# Side-chain changes in a minibinder against ribonuclease VapC

The target is bacterial ribonuclease VapC.

Target sequence: MIVLDASAALELLLGTPAAGAVEARIVAERSLHSPAVIDLEVTQAVRRFCASGQVGQRRGRQVIEDLYAFPVRRYPHTPLLGRIWELRRNLTAYDAAYVALAEVLDAPLVTRDARLARATGHKARIELV

Starting binder sequence: EEEEEEEEEEELLAAGASVKRPYRVAFGEPIDGLPTAEQAERLLRRIERDKPHNPIIARLLMANLRRYLEFLARRQ

This is the structural model for those sequences.
Amino acid sequence: MIVLDASAALELLLGTPAAGAVEARIVAERSLHSPAVIDLEVTQAVRRFCASGQVGQRRGRQVIEDLYAFPVRRYPHTPLLGRIWELRRNLTAYDAAYVALAEVLDAPLVTRDARLARATGHKARIELV
Amino acid sequence: EEEEEEEEEEELLAAGASVKRPYRVAFGEPIDGLPTAEQAERLLRRIERDKPHNPIIARLLMANLRRYLEFLARRQ
């Protein structure tokens, strides 16, 4: 099992040049996991891409539909808040939610975000793809 | 041994939960509780036939469905 963040999910959902590397990393995994906030993070990114003209409106809607169907188990953040608070000096609350979930599940966090992958002060295994 | 059973149970629940949303998209019908093998098979056939516009998402969905069906078969 792995924890997947919004940066990695976006590569798959948008079919970017990096999508193949992300897919190759996760294809053998029996389950994908994420904080439910992933839905808002992806939606906000798609909204920005559409507003800037990088993604057409029809394609943006298709990505949101694909996100809805995306085979990831979504977890509420409330049970993670204590750990998120402990991590506040090193991570944003959003990043800490992914890290805290990865710690709880004892699963690697797969990301495209090099800053997250370099973060310290936690016990999660973070893999930059 | 107890850690392995808990991890397998968590993966089953994750795979099962991941069937519900795509099933609703495909058929307009919600699934209450754990998806049945018949529901998972119906969705798998639909994805194979329709060739969705994002082939990466389609491959992930089909892989999830096949693992879920294998797990259900082992519990029988």
């Amino acid at each position: 099992m792995i924890v997947l963040d919004a940066s990695a999910a976006l590569e798959l959902l948008l079919g970017t040049p990096a999508a193949g590397a992300v897919e190759a990393r996760i294809v053998a995994e029996r389950s994908l996991h994420s904080p439910a906030v992933i839905d808002l993070e992806v939606t906000q990114a798609v909204r920005r891409f559409c507003a800037s003209g990088q993604v057409g409106q029809r394609r943006g809607r298709q990505v949101i539909e694909d996100l809805y169907a995306f085979p990831v188990r979504r977890y509420p953040h409330t049970p993670l808040l204590g750990r998120i608070w402990e991590l506040r000096r090193n991570l944003t609350a959003y990043d800490a939610a992914y890290v805290a979930l990865a710690e709880v599940l004892d699963a690697p966090l797969v990301t495209r975000d090099a800053r997250l992958a370099r973060a310290t002060g936690h016990k999660a295994r973070i893999e930059l793809v | 041994e107890e850690e392995e059973e808990e991890e397998e149970e968590e993966e089953l629940l994750a795979a099962g939960a991941s069937v519900k949303r795509p099933y609703r998209v495909a058929f307009g019908e919600p699934i209450d509780g754990l998806p049945t093998a018949e529901q998972a098979e119906r969705l798998l056939r639909r994805i194979e036939r329709d060739k969705p516009h994002n082939p990466i998402i389609a491959r992930l969905l089909m892989a999830n469905l096949r693992r879920y069906l294998e797990f259900l078969a082992r519990r029988q």

All structures and outcomes described here are model predictions, and none comes from an experiment.

## The binder's first helix

Trial 1 takes the starting binder as the template and makes three changes: tryptophan in place of Leu13, valine in place of Arg21 and glutamate in place of Arg67. In the first helix, binder Leu13 grazes target Arg73, while Arg21 forms a salt bridge with target Asp39 and lies against target Tyr68 and the like-charged Arg74. In the third helix, Arg67 touches target Arg30 and hydrogen-bonds to the backbone of target Glu29.

The variant ranks about the same, and the template is kept. Trp13 finds no lasting contact, Val21 only brushes the target, and Glu67 forms a salt bridge with target Arg30. The new charge pair may offset the lost one, although the individual effects cannot be separated.

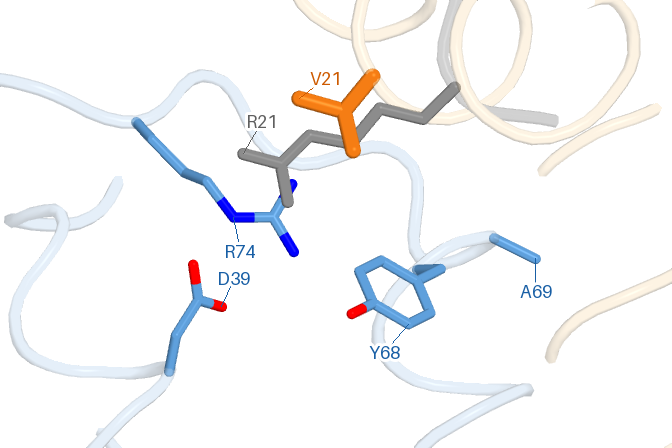
Valine (orange) in place of binder Arg21 (gray), with target Asp39, Tyr68, Ala69 and Arg74 in blue. The close-ups each come from a single predicted structure, whose polar contacts are dashed; the text follows the consensus of the predictions, so the two can differ.

Trial 2 puts lysine in place of binder Glu11, which rests against target Met1 and Arg30 and forms a salt bridge with the latter. The change is predicted to be severely damaging and is discarded. The model cannot place the variant on the target with confidence, so its contacts are unknown. A plausible cause is that reversing the charge turns attraction to target Arg30 into repulsion.

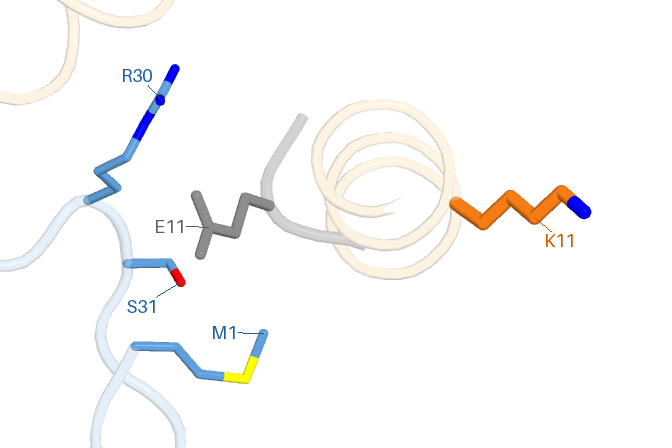
Lysine in place of binder Glu11, superposed on the template's pose, with target Met1, Arg30 and Ser31.

Trial 3 tests isoleucine in place of binder Pro22, a first-helix residue in contact with target Ala69. This design ranks better and becomes the template. Ile22 keeps that contact, and the adjacent Arg21 gains hydrogen bonds to the backbone of target Tyr68 and Phe70, although binder His53 loses its hydrogen bond to target Asp66. Proline tends to distort a helix, so a hydrophobic replacement of suitable size may both cover target Ala69 and position Arg21 more favorably.

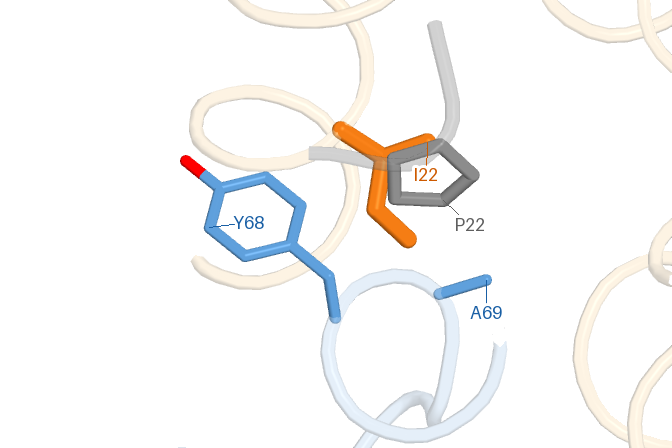
Isoleucine in place of binder Pro22, beside target Tyr68 and Ala69.

## The binder's third helix

Trial 4 introduces phenylalanine in place of binder Ile56, which sits against target Leu12 and Glu23. The variant is less likely to bind, by the model, so isoleucine stays. Phe56 retains both neighbors and also reaches target Gly15 and Ala19, while contacts shift around binder Glu10 and Glu11. The rigid ring may be too bulky to fit without moving the binder, and its wider reach brings no net benefit.

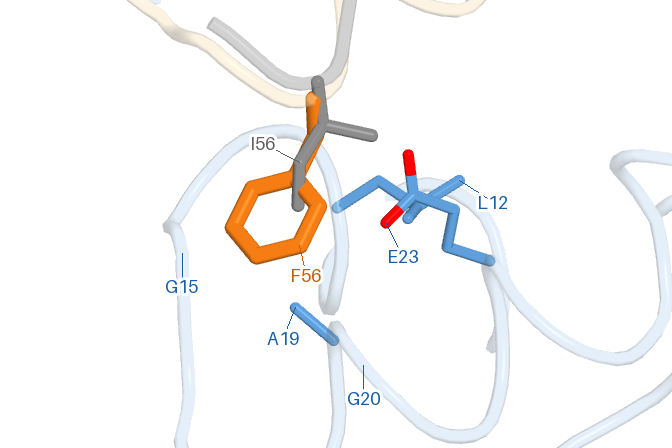
Phenylalanine in place of binder Ile56, among target Leu12, Gly15, Ala19, Gly20 and Glu23.

Trial 5 has glutamine in place of binder Leu61, which makes only marginal contact with target Ala69 and Pro71. The design is predicted to bind far better and is adopted as the template. Gln61 hydrogen-bonds to the backbone of target Ala69. Nearby, binder Ile56 gains contact with target Ala19, and binder Ile57 with target Leu12. A flexible polar amide probably suits this site beside exposed backbone better than leucine does, and may let the helix settle against the target.

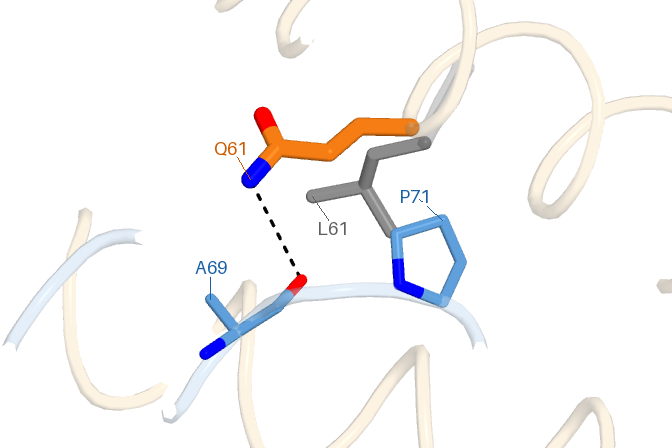
Glutamine in place of binder Leu61, near target Ala69 and Pro71.

Trial 6 puts tyrosine in place of binder Arg59, the salt-bridge partner of target Glu23. The change is predicted to be tolerated, but offers no gain and is not kept. Tyr59 gives up the charge pair and lies against target Val27. Hydrophobic contact may compensate for the salt bridge, or neither interaction may contribute much.

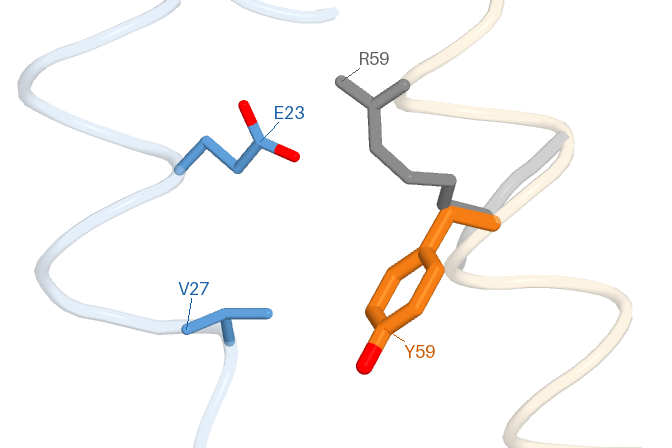
Tyrosine in place of binder Arg59, with target Glu23 and Val27.

## The target surface from Tyr68 to Arg74

Trial 7 combines three binder changes: isoleucine in place of Glu10, histidine in place of Arg21 and isoleucine in place of Arg67. In the template, Glu10 forms a salt bridge with target Arg73, Arg21 lies on target Tyr68 and hydrogen-bonds to its backbone, and Arg67 touches the like-charged target Arg30.

The combination is far inferior by the score and is dropped. Ile10 contacts target Met1, Ile67 stays on target Arg30, and His21 scarcely reaches target Tyr68. The loss of the first helix's salt bridge and backbone hydrogen bond may be responsible, but no single change can be blamed.

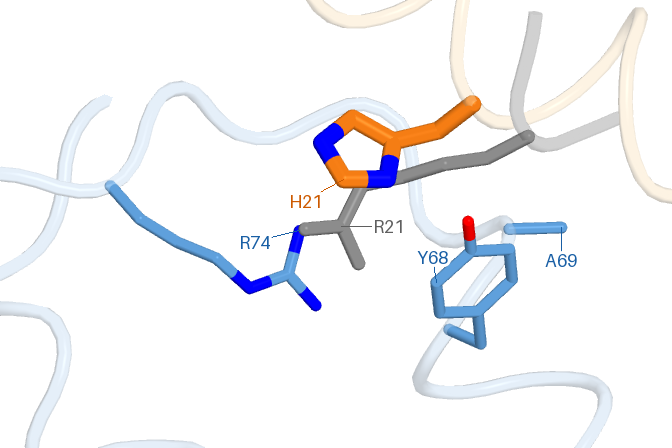
Histidine in place of binder Arg21, with target Tyr68, Ala69 and Arg74.

Trial 8 makes a single change, methionine in place of binder Arg21. Besides touching target Tyr68 and bonding to its backbone, this arginine lies near the positive charge of target Arg74. The variant ranks far worse, and the template stands. Met21 still rests on target Tyr68, but its side chain cannot donate a hydrogen bond. That bond therefore appears to be worth more than relief from charge repulsion. Valine was tolerated here in trial 1, but alongside other changes and in a template where Arg21 had no such backbone bonds.

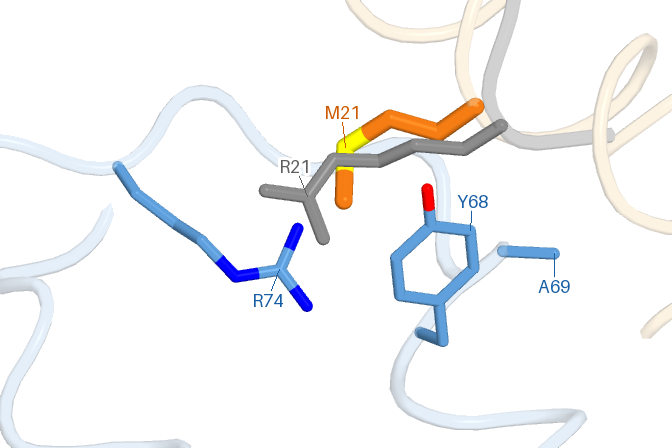
Methionine in place of binder Arg21, next to target Tyr68, Ala69 and Arg74.

Trial 9 tests leucine in place of binder Ala14, which meets target Arg73 from the first helix. The design is predicted to bind worse and is set aside. Leu14 touches the same arginine without finding another partner, and binder Gln61 loses its hydrogen bond to target Ala69. A small side chain here probably allows a closer approach to the target strand.

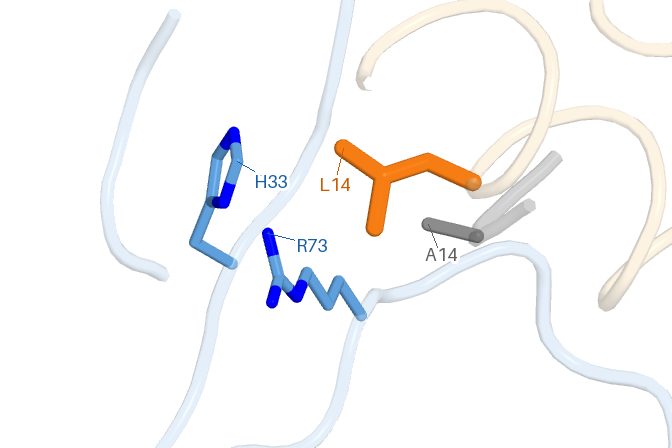
Leucine in place of binder Ala14, with target His33 and Arg73.

Trial 10 gives the binder asparagine in place of Ser18, valine in place of Pro30 and alanine in place of Asn64. Ser18 and Asn64 contact target Pro71 from the first and third helices, respectively, whereas Pro30 lies in a loop with no consistent target contact.

Together the changes are predicted to be advantageous, and all three enter the template. Asn18 and Ala64 remain on target Pro71, and Val30 stays off the interface. Asn18 and Arg21 now hydrogen-bond to the backbone of target Val72, binder Arg67 bonds to that of target Val27, and binder Leu60 gains contact with target Leu12. These gains may outweigh the loss of the binder's Glu10 salt bridge and Gln61 hydrogen bond, although the credit cannot be divided among the changes. The latter loss also suggests that the value of Gln61 may not rest on that bond alone.

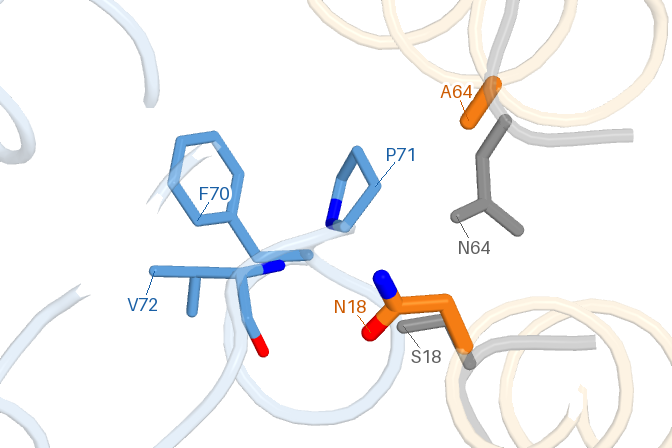
Asparagine in place of binder Ser18 and alanine in place of binder Asn64, with target Phe70, Pro71 and Val72.

Trial 11 alters the first helix with phenylalanine in place of Arg21, leucine in place of Ile22 and tyrosine in place of Arg24. Arg21 bonds to the backbone of target Tyr68, Phe70 and Val72, Ile22 covers target Ala69, and Arg24 lightly touches target Tyr68. By the model, the variant is far less likely to bind, and it is rejected. No reliable arrangement of the complex emerges. Phenylalanine cannot supply the arginine's hydrogen bonds, an explanation consistent with trial 8, though the other changes may contribute.

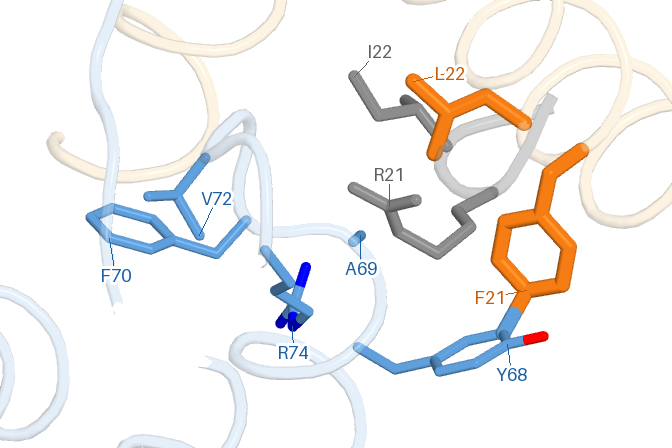
Phenylalanine in place of binder Arg21 and leucine in place of binder Ile22, with target Tyr68, Ala69, Phe70, Val72 and Arg74.

Trial 12 puts valine in place of binder Ile22, shortening the side chain that rests on target Ala69. The variant ranks worse, so isoleucine is retained. Val22 still touches the alanine, but binder Asn18 and Arg21 lose their bonds to target Val72, and binder Leu60 leaves target Leu12. The extra carbon of isoleucine may help set the spacing that supports these other contacts.

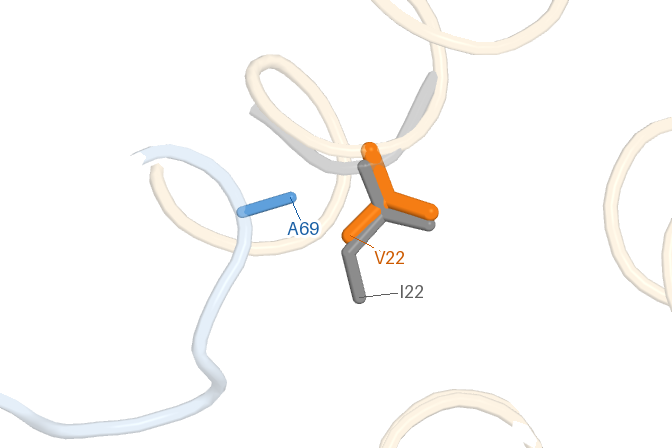
Valine in place of binder Ile22, beside target Ala69.

## Contacts across the first and third helices

Trial 13 changes the third helix, with isoleucine in place of Leu60, tyrosine in place of Gln61 and isoleucine in place of Ala64. Leu60 lies against target Leu12 and Ile26, Gln61 skims target Ala69 and Pro71, and Ala64 touches that same proline.

The set is predicted to be strongly damaging and is not carried forward. Ile60 keeps target Leu12 but trades target Ile26 for Pro71, which Ile64 also contacts. Tyr61 rests on target Ala69 and bonds to the backbone of target Asp66. Meanwhile, the first helix loses its bonds to target Val72 and the contact between Ala14 and target Arg73. The combined bulk and altered branching may push that helix away from the strand.

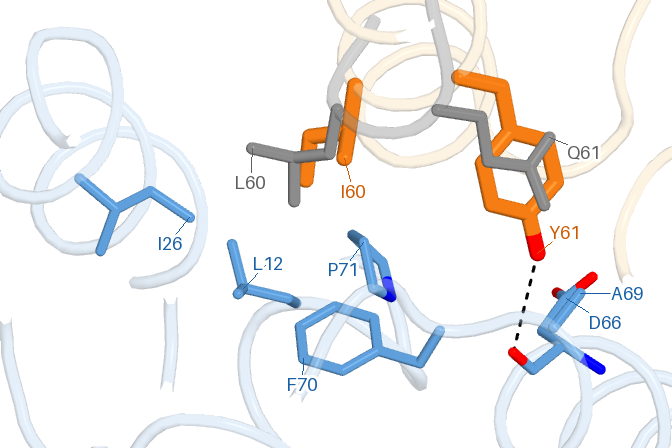
Isoleucine in place of binder Leu60 and tyrosine in place of binder Gln61, with target Leu12, Ile26, Asp66, Ala69 and Pro71.

Trial 14 introduces tryptophan in place of binder Ile22, the neighbor of target Ala69. This design is inferior by the score, and the template is unchanged. Trp22 spreads over target Tyr68, Ala69 and Pro71 and hydrogen-bonds to the backbone there. However, binder Asn18 and His53 lose their bonds to target Val72 and Asp66, respectively, and binder Ile56 leaves target Ala19. The large ring seems to gain local contacts at the expense of the overall fit.

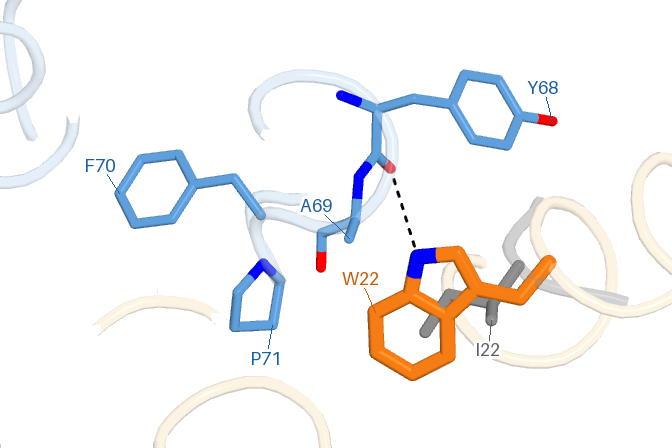
Tryptophan in place of binder Ile22, with the template superposed on the variant's pose, near target Tyr68, Ala69, Phe70 and Pro71.

Trial 15 gives the third helix phenylalanine in place of Arg59, valine in place of Leu60 and arginine in place of Gln61. Binder Arg59 pairs with target Glu23, Leu60 contacts target Leu12 and Ile26, and Gln61 just reaches target Ala69 and Pro71.

The variant is predicted to bind far worse and is discarded. It sits differently on the target: Phe59 lies on target Asp66, Ala69, Phe70 and Pro71, Val60 meets target Leu12 and Phe70, and Arg61 takes over the salt bridge with target Glu23. Rearranging the helix's charged and hydrophobic positions probably favors this different orientation, which matches the surface less well.

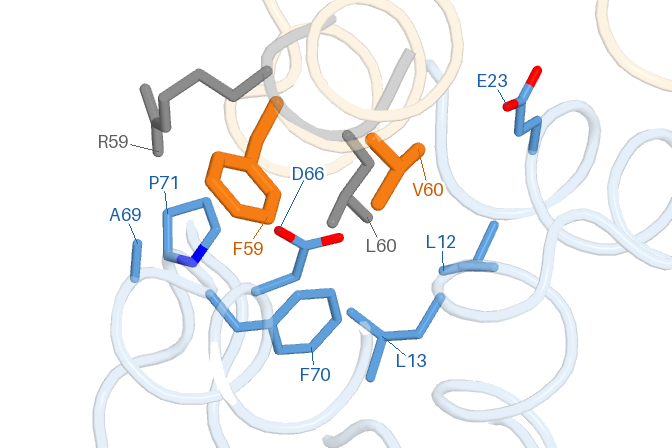
Valine in place of binder Leu60 and phenylalanine in place of binder Arg59, with the template superposed on the variant's pose, near target Leu12, Glu23, Asp66, Ala69, Phe70 and Pro71.

Trial 16 tests aspartate in place of binder Glu10, which in this template only grazes target Arg73. The variant ranks level with the template and does not replace it. Asp10 forms a salt bridge with that arginine, while binder Leu60 loses contact with target Leu12. The effects may cancel, or a charge pair at the edge of the interface may simply add little.

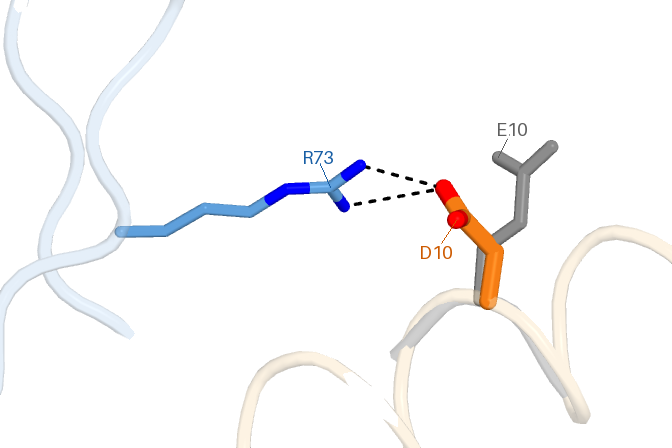
Aspartate in place of binder Glu10, beside target Arg73.

Trial 17 gives the binder phenylalanine in place of Arg21, leucine in place of Val25 and valine in place of Ile56. Arg21 bonds to the backbone of target Tyr68, Phe70 and Val72, Val25 lies on target Tyr68 and Ala69, and Ile56 meets target Ala19 and Glu23. The design ranks far worse and is not adopted. Its placement is too uncertain for contacts to be assigned. Removing the arginine's hydrogen bonds is again a likely cause, but the two hydrophobic changes are not tested separately.

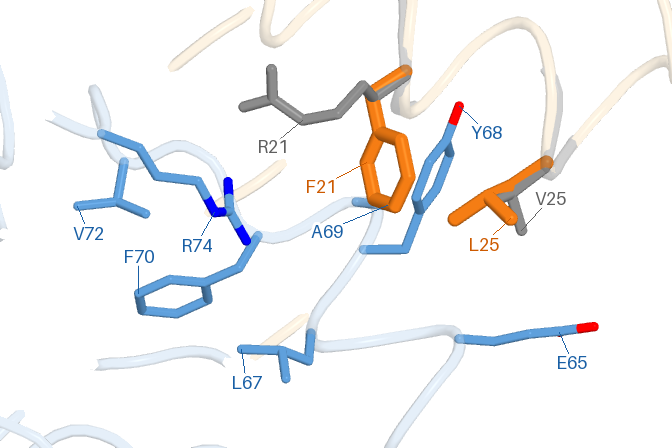
Phenylalanine in place of binder Arg21 and leucine in place of binder Val25, superposed on the template's pose, with target Tyr68, Ala69, Phe70, Val72 and Arg74.

## The whole interface

The best design is the template from trial 10, which ranks far better than the starting binder and has a confidently predicted interface. It carries Ile22 from trial 3, Gln61 from trial 5, and Asn18, Val30 and Ala64 from trial 10.

Final binder sequence: EEEEEEEEEEELLAAGANVKRIYRVAFGEVIDGLPTAEQAERLLRRIERDKPHNPIIARLQMAALRRYLEFLARRQ

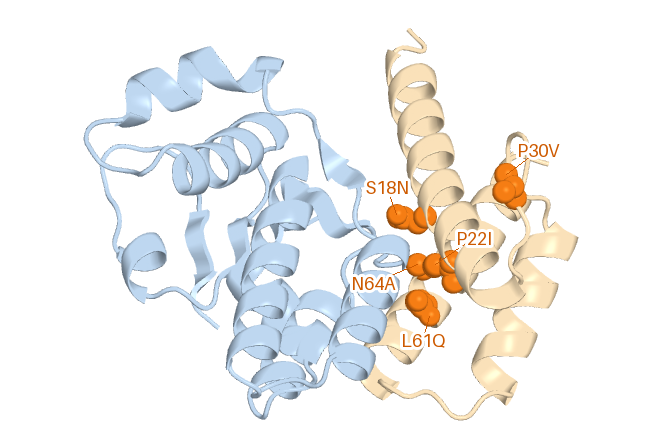
The final complex, with the target in pale blue, the binder in pale orange and the side chains that differ from the start as orange spheres.

The predictions favor a binder whose first helix hydrogen-bonds to the target backbone from Tyr68 to Val72. Binder Arg21 is central to this, despite the nearby target Arg74, and Asn18 joins the same network. Around them, the favored side chains are nonpolar and closely sized: alanine at position 14 against target Arg73, and isoleucine at 22 against target Ala69, with Val25 alongside.

In the third helix, the aliphatic Ile56, Ile57 and Leu60 cover a patch that includes target Leu12, Leu13, Ala19, Ile26 and Phe70. Polar glutamine is strongly preferred to leucine at binder position 61, and the small Ala64 sits on target Pro71. Binder His53, Asn54 and Arg67 add flanking hydrogen bonds whose individual value is untested. Binder position 10 accepts either acidic residue, and position 59 accepts arginine or tyrosine.

The predictions disfavor replacing binder Arg21 once it engages the target backbone, placing lysine at 11 near target Arg30, adding bulk at 14 or 56, using proline, valine or tryptophan at 22, and rearranging the charged and hydrophobic residues at 59 to 61. Overall, they favor side chains that let both helices sit on the target together over those that only enlarge a local contact.